# Side-chain replacements in a minibinder against a plant DCD domain

A tyrosine on a loop of the target, with leucine, methionine and phenylalanine side chains nearby, marks the site considered here. The target is a DCD domain-containing protein from the Pentapetalae, and the sequence may represent just one of its domains. The binder is a helical protein of 74 residues. All structures, and all judgments of whether a change helps, harms or preserves binding, are computed rather than measured.

Target sequence: MKMDSRVFCKKKVSGFFPEDGAIFMSNRSTLKECFERSLFGLPDTFSGFVKNVKAGMILFLFEFEERKLYGVFKAITDGGMNIVPHAYASSGKQYPSQVKFTTILHCDPLFEDEFCDVIRDNYFSTYKFNFGLCKDQKVLCGFSIQENMKFHTLFIRREREKESGIFRL

Starting binder sequence: SREREREEREIERTKEELRRRARARARALGFSEAAIEQAVAQAEDDFRWQVLFWAGPLAELADAVVPYVLRTAQ

This is the structural model for those sequences.
């Protein structure tokens, strides 16, 4: 079994591994424990991805069943295996590829249509994308999430004002 | 999107077949009943995570995941 399904996509694609930021993943069953432990945990097959994470890296969390992006987080450890060995054990599943994190900005999550343009270059299909972020993507993802709080509507209106001249709120 | 919704339905159908195949294969390999159900749950979970990165047919992914998980569980 190959982790790297990107071999089957013939498009120019970026984000195969973390550079300046990373999107981590959860499903509904691991999401709560991610926040309770301040720990991201992925299956063993993600160890190559996770080991590229360095302490200080800006991180996000994509819950892939509802397709929501959470942020903003920062790695406080390098990525590694079994940083908290008993984590996620109650799920009956193994998630040993781990990073401890801290929350920098506590925001409501974004839906995919609110962040997809930022990571357009990472898409290898119409709805699948790689999770490593370059510097510009890391900054723009953080900005998009920060604007989602109470100011998401205002950010959209500013962009429309630039294009159409319509007065903002 | 319609494409994503179609894939989600195909994921659920593939999970049903994956569970049947994993159970049958684990039995043929002599796993205990508890080990069978644990291996089936693990294969299903591995499959679901791997879909995030998979661009090909889901049946091919399922066919690869089952033997990998069962070899690891032995």
């Amino acid at each position: 079994m190959k982790m790297d399904s990107r071999v089957f996509c013939k498009k120019k694609v970026s984000g195969f591994f973390p550079e300046d930021g990373a999107i981590f993943m959860s499903n509904r069953s691991t999401l709560k424990e991610c926040f309770e432990r301040s720990l991201f945990g992925l299956p063993d097959t993600f160890s190559g991805f996770v080991k590229n994470v360095k302490a200080g890296m800006i991180l996000f969390l994509f819950e892939f069943e509802e397709r929501k992006l959470y942020g903003v987080f920062k790695a406080i450890t390098d990525g590694g295996m079994n940083i908290v060995p008993h984590a996620y054990a109650s799920s009956g599943k193994q998630y040993p590829s781990q990073v401890k994190f801290t929350t920098i900005l506590h925001c409501d999550p974004l839906f995919e249509d609110e962040f997809c343009d930022v990571i357009r270059d990472n898409y290898f299909s119409t709805y699948k994308f790689n999770f490593g972020l370059c510097k510009d993507q890391k900054v723009l993802c953080g900005f998009s999430i920060q604007e989602n709080m109470k100011f998401h509507t205002l950010f959209i209106r500013r962009e429309r004002e630039k294009e159409s001249g319509i007065f903002r709120l | 999107s319609r494409e994503r919704e179609r894939e989600e339905r195909e994921i659920e159908r593939t999970k049903e077949e994956l569970r049947r195949r994993a159970r049958a294969r684990a039995r043929a390999l002599g796993f205990s009943e508890a080990a069978i159900e644990q291996a089936v749950a693990q294969a299903e979970d591995d499959f679901r995570w791997q879909v995030l990165f998979w661009a090909g047919p889901l049946a091919e992914l399922a066919d690869a995941v089952v033997p990998y998980v069962l070899r690891t569980a032995q």

In the starting model, the binder's second helix lays Trp49 against the target's Met25, Ser26, Leu42, Pro43, Phe46, Phe64 and Tyr95, the tyrosine just mentioned. Binder residues Leu52 and Phe53 extend this nonpolar contact, while the backbone at positions 51 and 54 hydrogen-bonds to target Lys128. From the first helix, Glu3, Arg4 and Glu7 gather around target Tyr127. Each variant is made from the best design so far and compared with it.

1. The predicted interaction between the target and the Q42Y variant suffers greatly. Gln42, in the binder's second helix, only grazes target Lys93 and Gln94, yet with tyrosine in its place the binder cannot be positioned reliably. A large aromatic ring may be hard to accommodate at this polar edge, although the slight original contact offers little explanation. The starting design is retained.

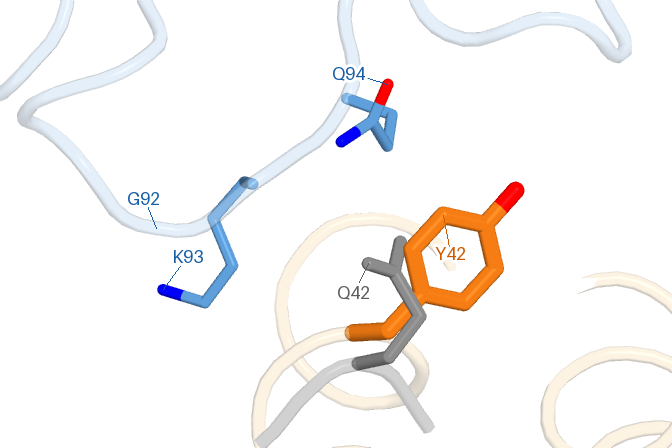
Q42Y laid onto the earlier design's pose near target Gly92, Lys93 and Gln94, with the old side chain gray, the new one orange and target residues blue. Dashes in these pictures mark polar contacts in a single prediction; the text counts only contacts that most of the models share.

2. Swap in R48M and the binder is predicted to bind far more weakly. Arg48, also in the second helix, rests against target Phe64, and the variant has no dependable binding pose. Methionine keeps a long, flexible chain but lacks the charged guanidinium group, which suggests that a hydrocarbon-like contact alone is not enough here. Arg48 stays.

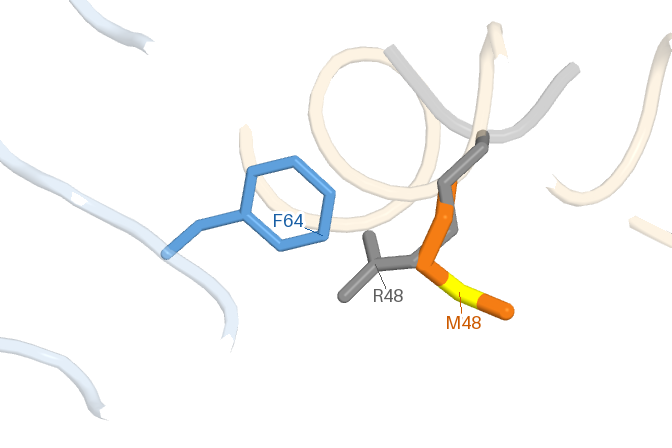
R48M beside target Phe64.

3. Together, E7K and L52Y are expected to weaken binding severely. In the binder's first helix, Glu7 hydrogen-bonds to target Tyr127, packs against it and forms a salt bridge with target Lys128. Lysine reverses the charge and makes no lasting contact. In the second helix, Tyr52 keeps the leucine's contacts with target Met25 and Phe64 and also reaches Phe131. The lost charge pair is a plausible cause, but the tyrosine's bulk and polar hydroxyl could contribute. Neither replacement is kept.

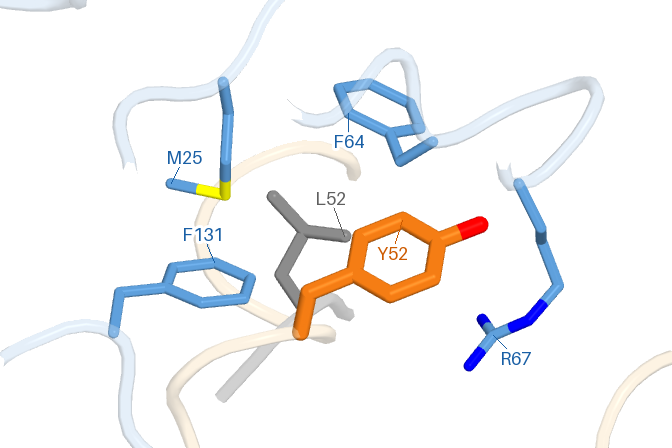
L52Y among target Met25, Phe64, Arg67 and Phe131.

4. The pair D45F and R48T leaves the binder much weaker in the prediction. Binder Asp45 lies against target Lys93 and hydrogen-bonds to Tyr95, a bond that a phenylalanine side chain cannot make. One helical turn along, threonine has far less reach than arginine toward target Phe64. No convincing complex emerges, and the loss cannot be divided between the replacements. Both are dropped.

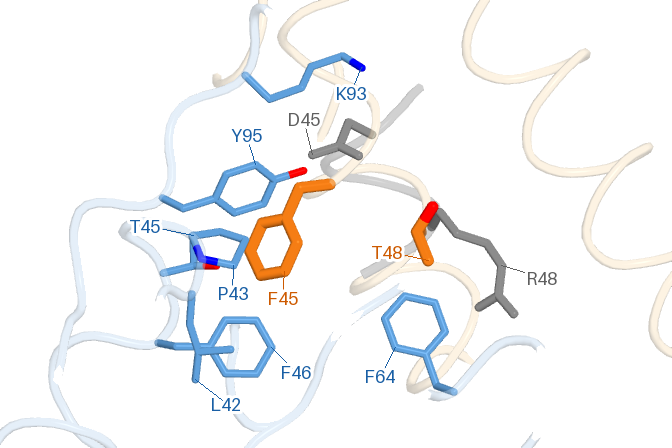
D45F and R48T laid onto the earlier design's pose, with target residues including Phe64, Lys93 and Tyr95.

5. The modelled interaction between the target and the variant carrying R25Q and W49K deteriorates sharply. Arg25, in the binder's first helix, has no persistent contact with the target, whereas Trp49 occupies the middle of the nonpolar patch. The variant's placement is uncertain. Exchanging a broad ring for a charged chain in such surroundings is the likelier cause, though a structural role for Arg25 cannot be excluded. The starting design stands.

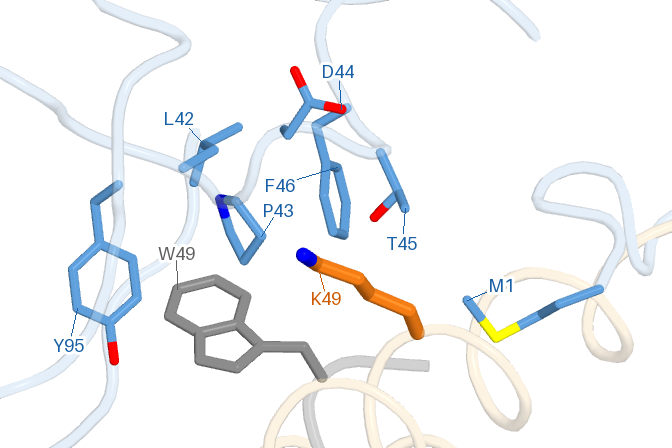
W49K laid onto the earlier design's pose near target Leu42, Pro43, Phe46 and Tyr95.

6. Introduce Q50W and W54S, and predicted binding falls steeply. Gln50, in the binder's second helix, touches target Met1 and hydrogen-bonds to Thr45. Trp54, in the loop that follows, bonds through its backbone to target Lys128. The variant yields no trustworthy pose. Tryptophan may crowd position 50, and serine, though it keeps the backbone groups, may support the loop less well. Both replacements are set aside.

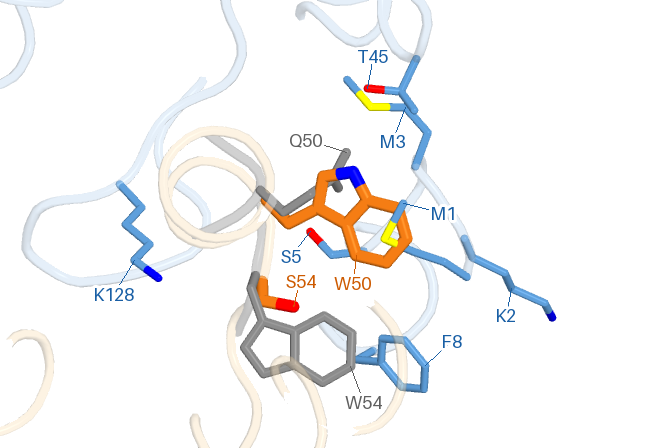
Q50W and W54S laid onto the earlier design's pose, with target residues including Met1, Thr45 and Lys128.

7. A64L is expected to weaken binding greatly. Ala64, in the binder's third helix, just brushes target Met1, and the leucine variant finds no reliable fit. So faint a contact does not explain the result, although the larger side chain might disturb the packing of the binder's own helices. Alanine remains.

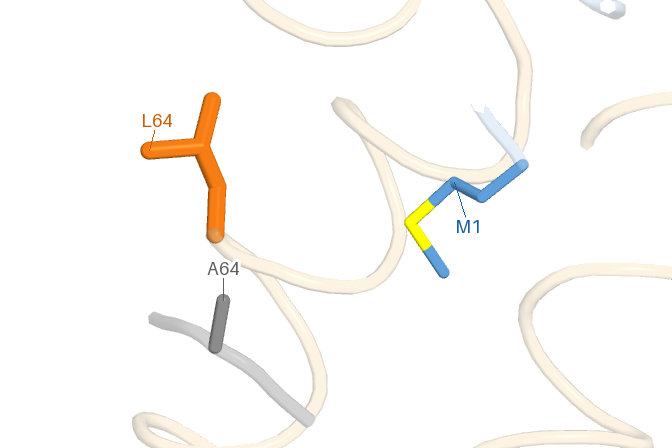
A64L beside target Met1.

8. D45E leaves the binder with a much lower predicted affinity. The longer acid preserves the hydrogen bond to target Tyr95, packs against that ring, adds a hydrogen bond to Asn27 and forms a salt bridge with Lys93. Elsewhere, binder Arg4 gains a salt bridge with target Glu112. These contacts do not account for the loss, and they show that a better-connected side chain need not make a better design. Asp45 is retained.

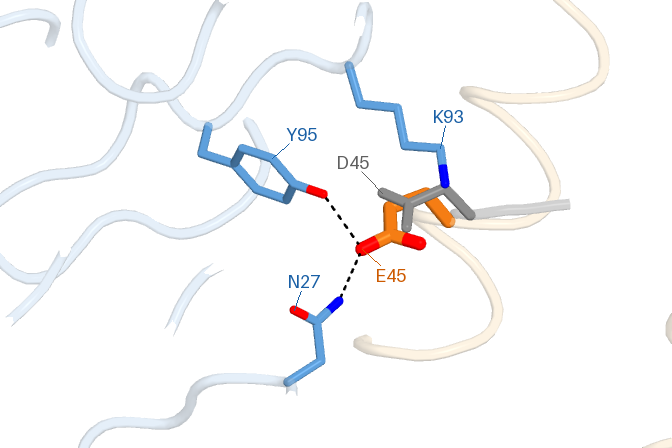
D45E with target Asn27, Lys93 and Tyr95.

9. The computed interaction between the target and the variant carrying W49Y and V51A benefits. Binder Tyr49 keeps the tryptophan's packing partners except Ser26 and adds hydrogen bonds to target Asn27 and Tyr95. A ring tipped with a hydroxyl seems well suited to a nonpolar patch with a polar rim. Ala51 preserves the backbone bond to target Lys128, and alanine generally favors a helix more than valine does. Nearby, binder Asp45 trades its hydrogen bond to Tyr95 for a salt bridge with Lys93, while binder Asp46 gains contact with target Pro43 and a bond to the backbone of Thr45. Neither replacement can take sole credit, and both enter the best design so far.

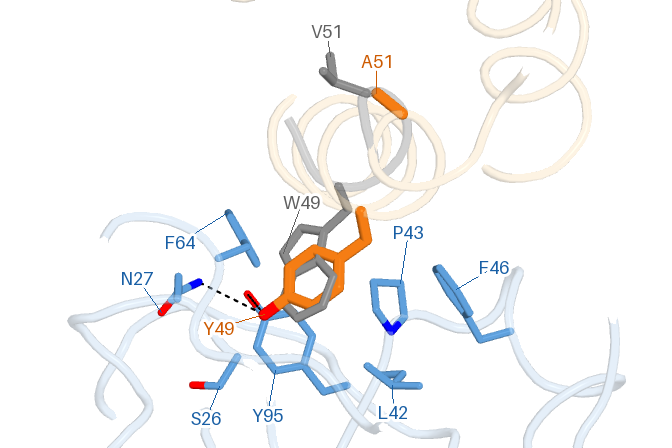
W49Y and V51A, with target residues including Asn27, Leu42, Phe46, Phe64 and Tyr95.

10. Swap in W54K and the binder ends up far weaker in the model. Lys54 lies against target Phe46, but the loop's backbone bond to target Lys128 disappears and the binder shifts. Binder Asp46 loses its packing and hydrogen bonds with target Thr45, although Asp45 regains its bond to Tyr95. The tryptophan may help hold the loop in a shape that presents its backbone to the target. It stays in place.

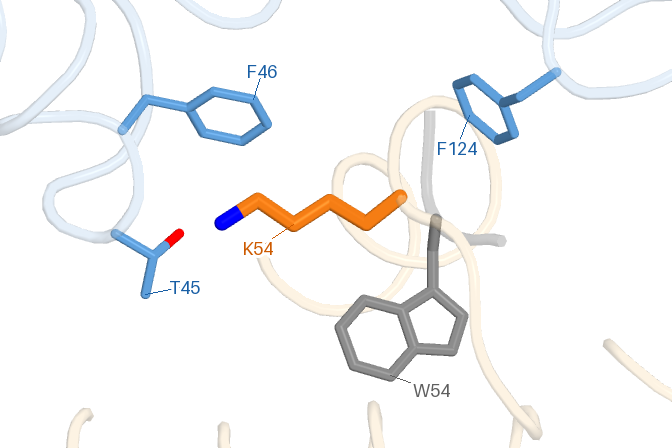
W54K near target Thr45, Phe46 and Phe124.

11. R48M, now made in the design containing Tyr49 and Ala51, is expected to weaken binding. This time a pose is available, and it shows no sustained contact between Met48 and the target, so the packing against Phe64 is gone. Binder Asp46 also lets go of target Thr45. Contacts gained between binder Asp45 and target Tyr95, and between binder Tyr68 and target Met1, apparently do not compensate. Arginine is preferred in both backgrounds and is kept.

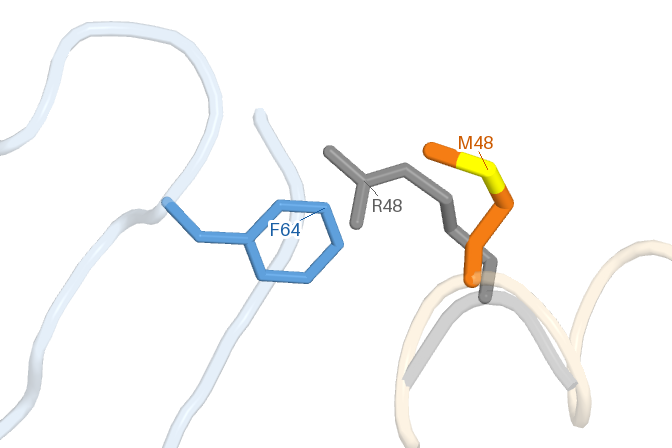
R48M in the updated design, beside target Phe64.

12. F53V leaves the binder stronger in the prediction. At the end of the second helix, valine still packs against target Phe46 and Phe131, but gives up the phenylalanine's contact with Phe124. The hydrogen bonds from binder Asp46 to the backbone of target Thr45, and from binder Tyr49 to target Asn27, also disappear. Such losses do not explain an improvement, though a compact nonpolar group may sit more easily among the target's rings. Val53 is carried forward.

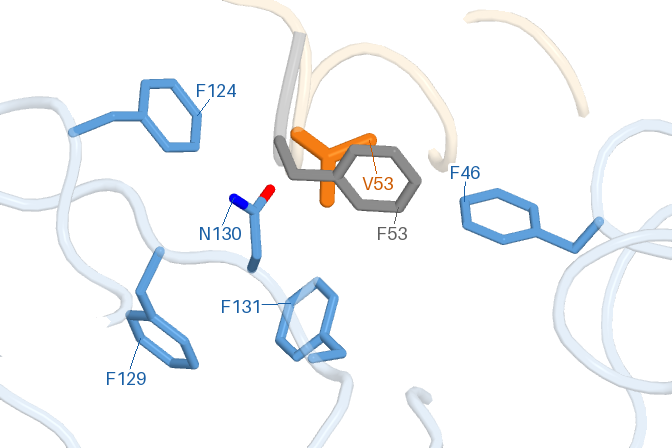
F53V near target Phe46, Phe124 and Phe131.

13. The predicted interaction between the target and the variant carrying Q42E and D46N improves. In the best design so far, binder Gln42 packs against target Gln94 and hydrogen-bonds to its backbone. Glu42 keeps only the packing and brings a negative charge near target Asp44. Binder Asn46 retains the aspartate's contacts with target Pro43 and Thr45, and adds hydrogen bonds to Thr45 and to the backbone of Asp44 and Thr45. A neutral amide can donate as well as accept hydrogen bonds, so it may suit this acidic loop better than a carboxylate. That points toward D46N, but its effect is not isolated. Both replacements are adopted.

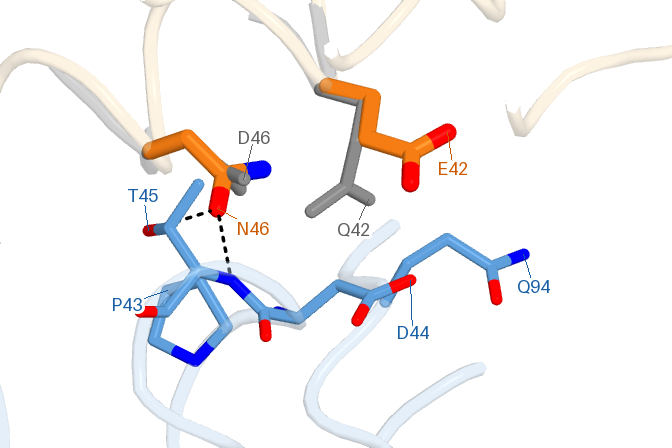
D46N and Q42E with target Pro43, Asp44, Thr45 and Gln94.

14. With E7M and D45A, the binder is predicted to end up much weaker. The pair removes the salt bridges from binder Glu7 to target Lys128 and from binder Asp45 to target Lys93, and no credible pose remains. Neither methionine nor alanine can supply the missing charge. The result fits a need for acids opposite these lysines, without showing which matters more. Both acids are retained.

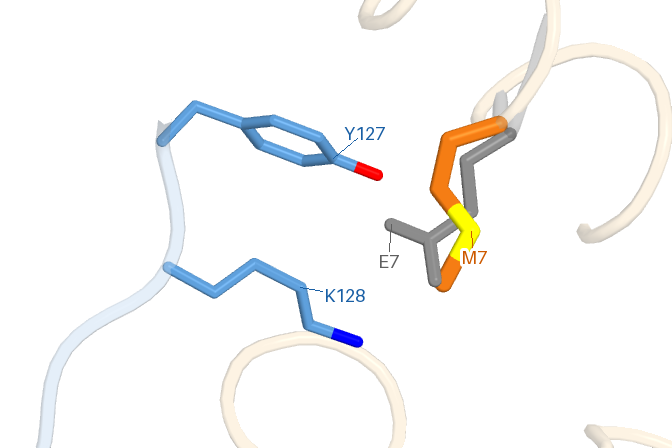
E7M laid onto the earlier design's pose near target Tyr127 and Lys128.

15. Y68H is expected to leave binding about as it is. In the binder's third helix, Tyr68 hydrogen-bonds to target Asp44 and packs against Asp44 and Thr45. Histidine keeps the hydrogen bond and the Thr45 contact but no longer packs against Asp44, and binder Asn46 loses its bond to that residue's backbone. Either polar ring appears adequate at this edge. With no clear gain, tyrosine remains.

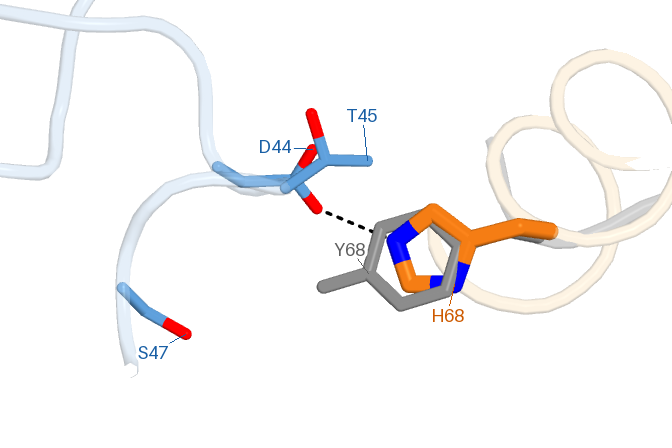
Y68H near target Asp44, Thr45 and Ser47.

16. The combination of A51V and A55P leaves the binder weaker in the model. Restoring valine at position 51 preserves the backbone bond to target Lys128, and Pro55, in the binder's loop, touches target Phe124 as alanine does. Binder Arg48 gains a salt bridge with target Glu65 but also approaches the like charge of Lys93. The contacts give no clear explanation, although valine's branching or proline's rigid ring could strain the turn out of the helix. Both alanines stay.

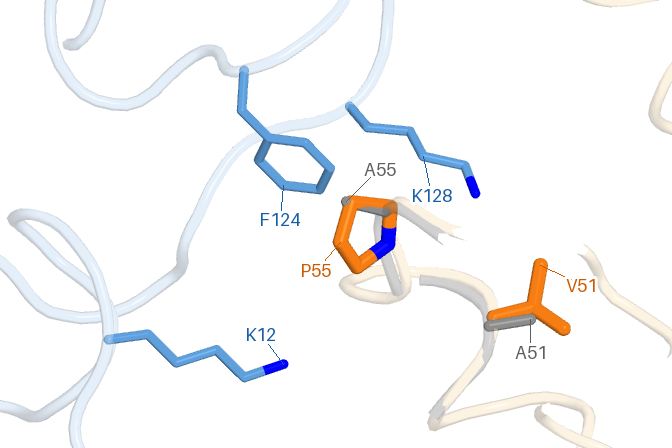
A55P and A51V near target Lys12, Phe124 and Lys128.

The best design overall is variant 13, which carries Q42E, D46N, W49Y, V51A and F53V. It is predicted to bind far better than the starting design, and its interface is modelled with confidence.

Final binder sequence: SREREREEREIERTKEELRRRARARARALGFSEAAIEQAVAEAEDNFRYQALVWAGPLAELADAVVPYVLRTAQ

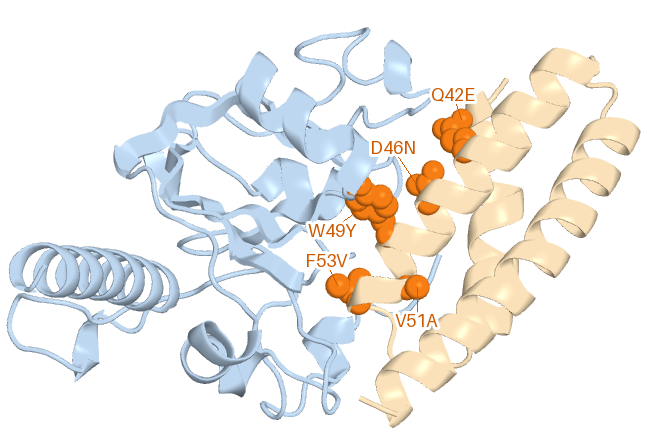
The whole final complex, with the target pale blue, the binder pale orange and side chains that differ from the start shown as orange spheres.

The predictions favor an aromatic residue at binder position 49, set against target Met25, Leu42, Pro43, Phe46, Phe64 and Tyr95. Tyrosine fills this role in the best design and also hydrogen-bonds to Tyr95. Beside it, Leu52 and a compact Val53 cover the neighboring nonpolar surface, including target Phe131, while position 48 does better with arginine than methionine against Phe64. Binder Ala51 and Trp54 present their backbone to target Lys128, and Ala55 rests on Phe124.

Around this center, the favored design places Glu7 opposite target Lys128 and the short acid Asp45 opposite Lys93. The target's Asp44 and Thr45 are met by hydrogen-bonding side chains: amides at binder positions 46 and 50, and tyrosine or histidine at 68. Glu42 is accepted alongside Asn46, with no evidence that it helps alone.

The predictions argue against tyrosine at binder position 42, glutamate at 45, methionine at 48, lysine at 54 and leucine at 64. On the weaker evidence of paired replacements, they also discourage removing the acids at 7 and 45, placing a charge at 49, and combining valine at 51 with proline at 55.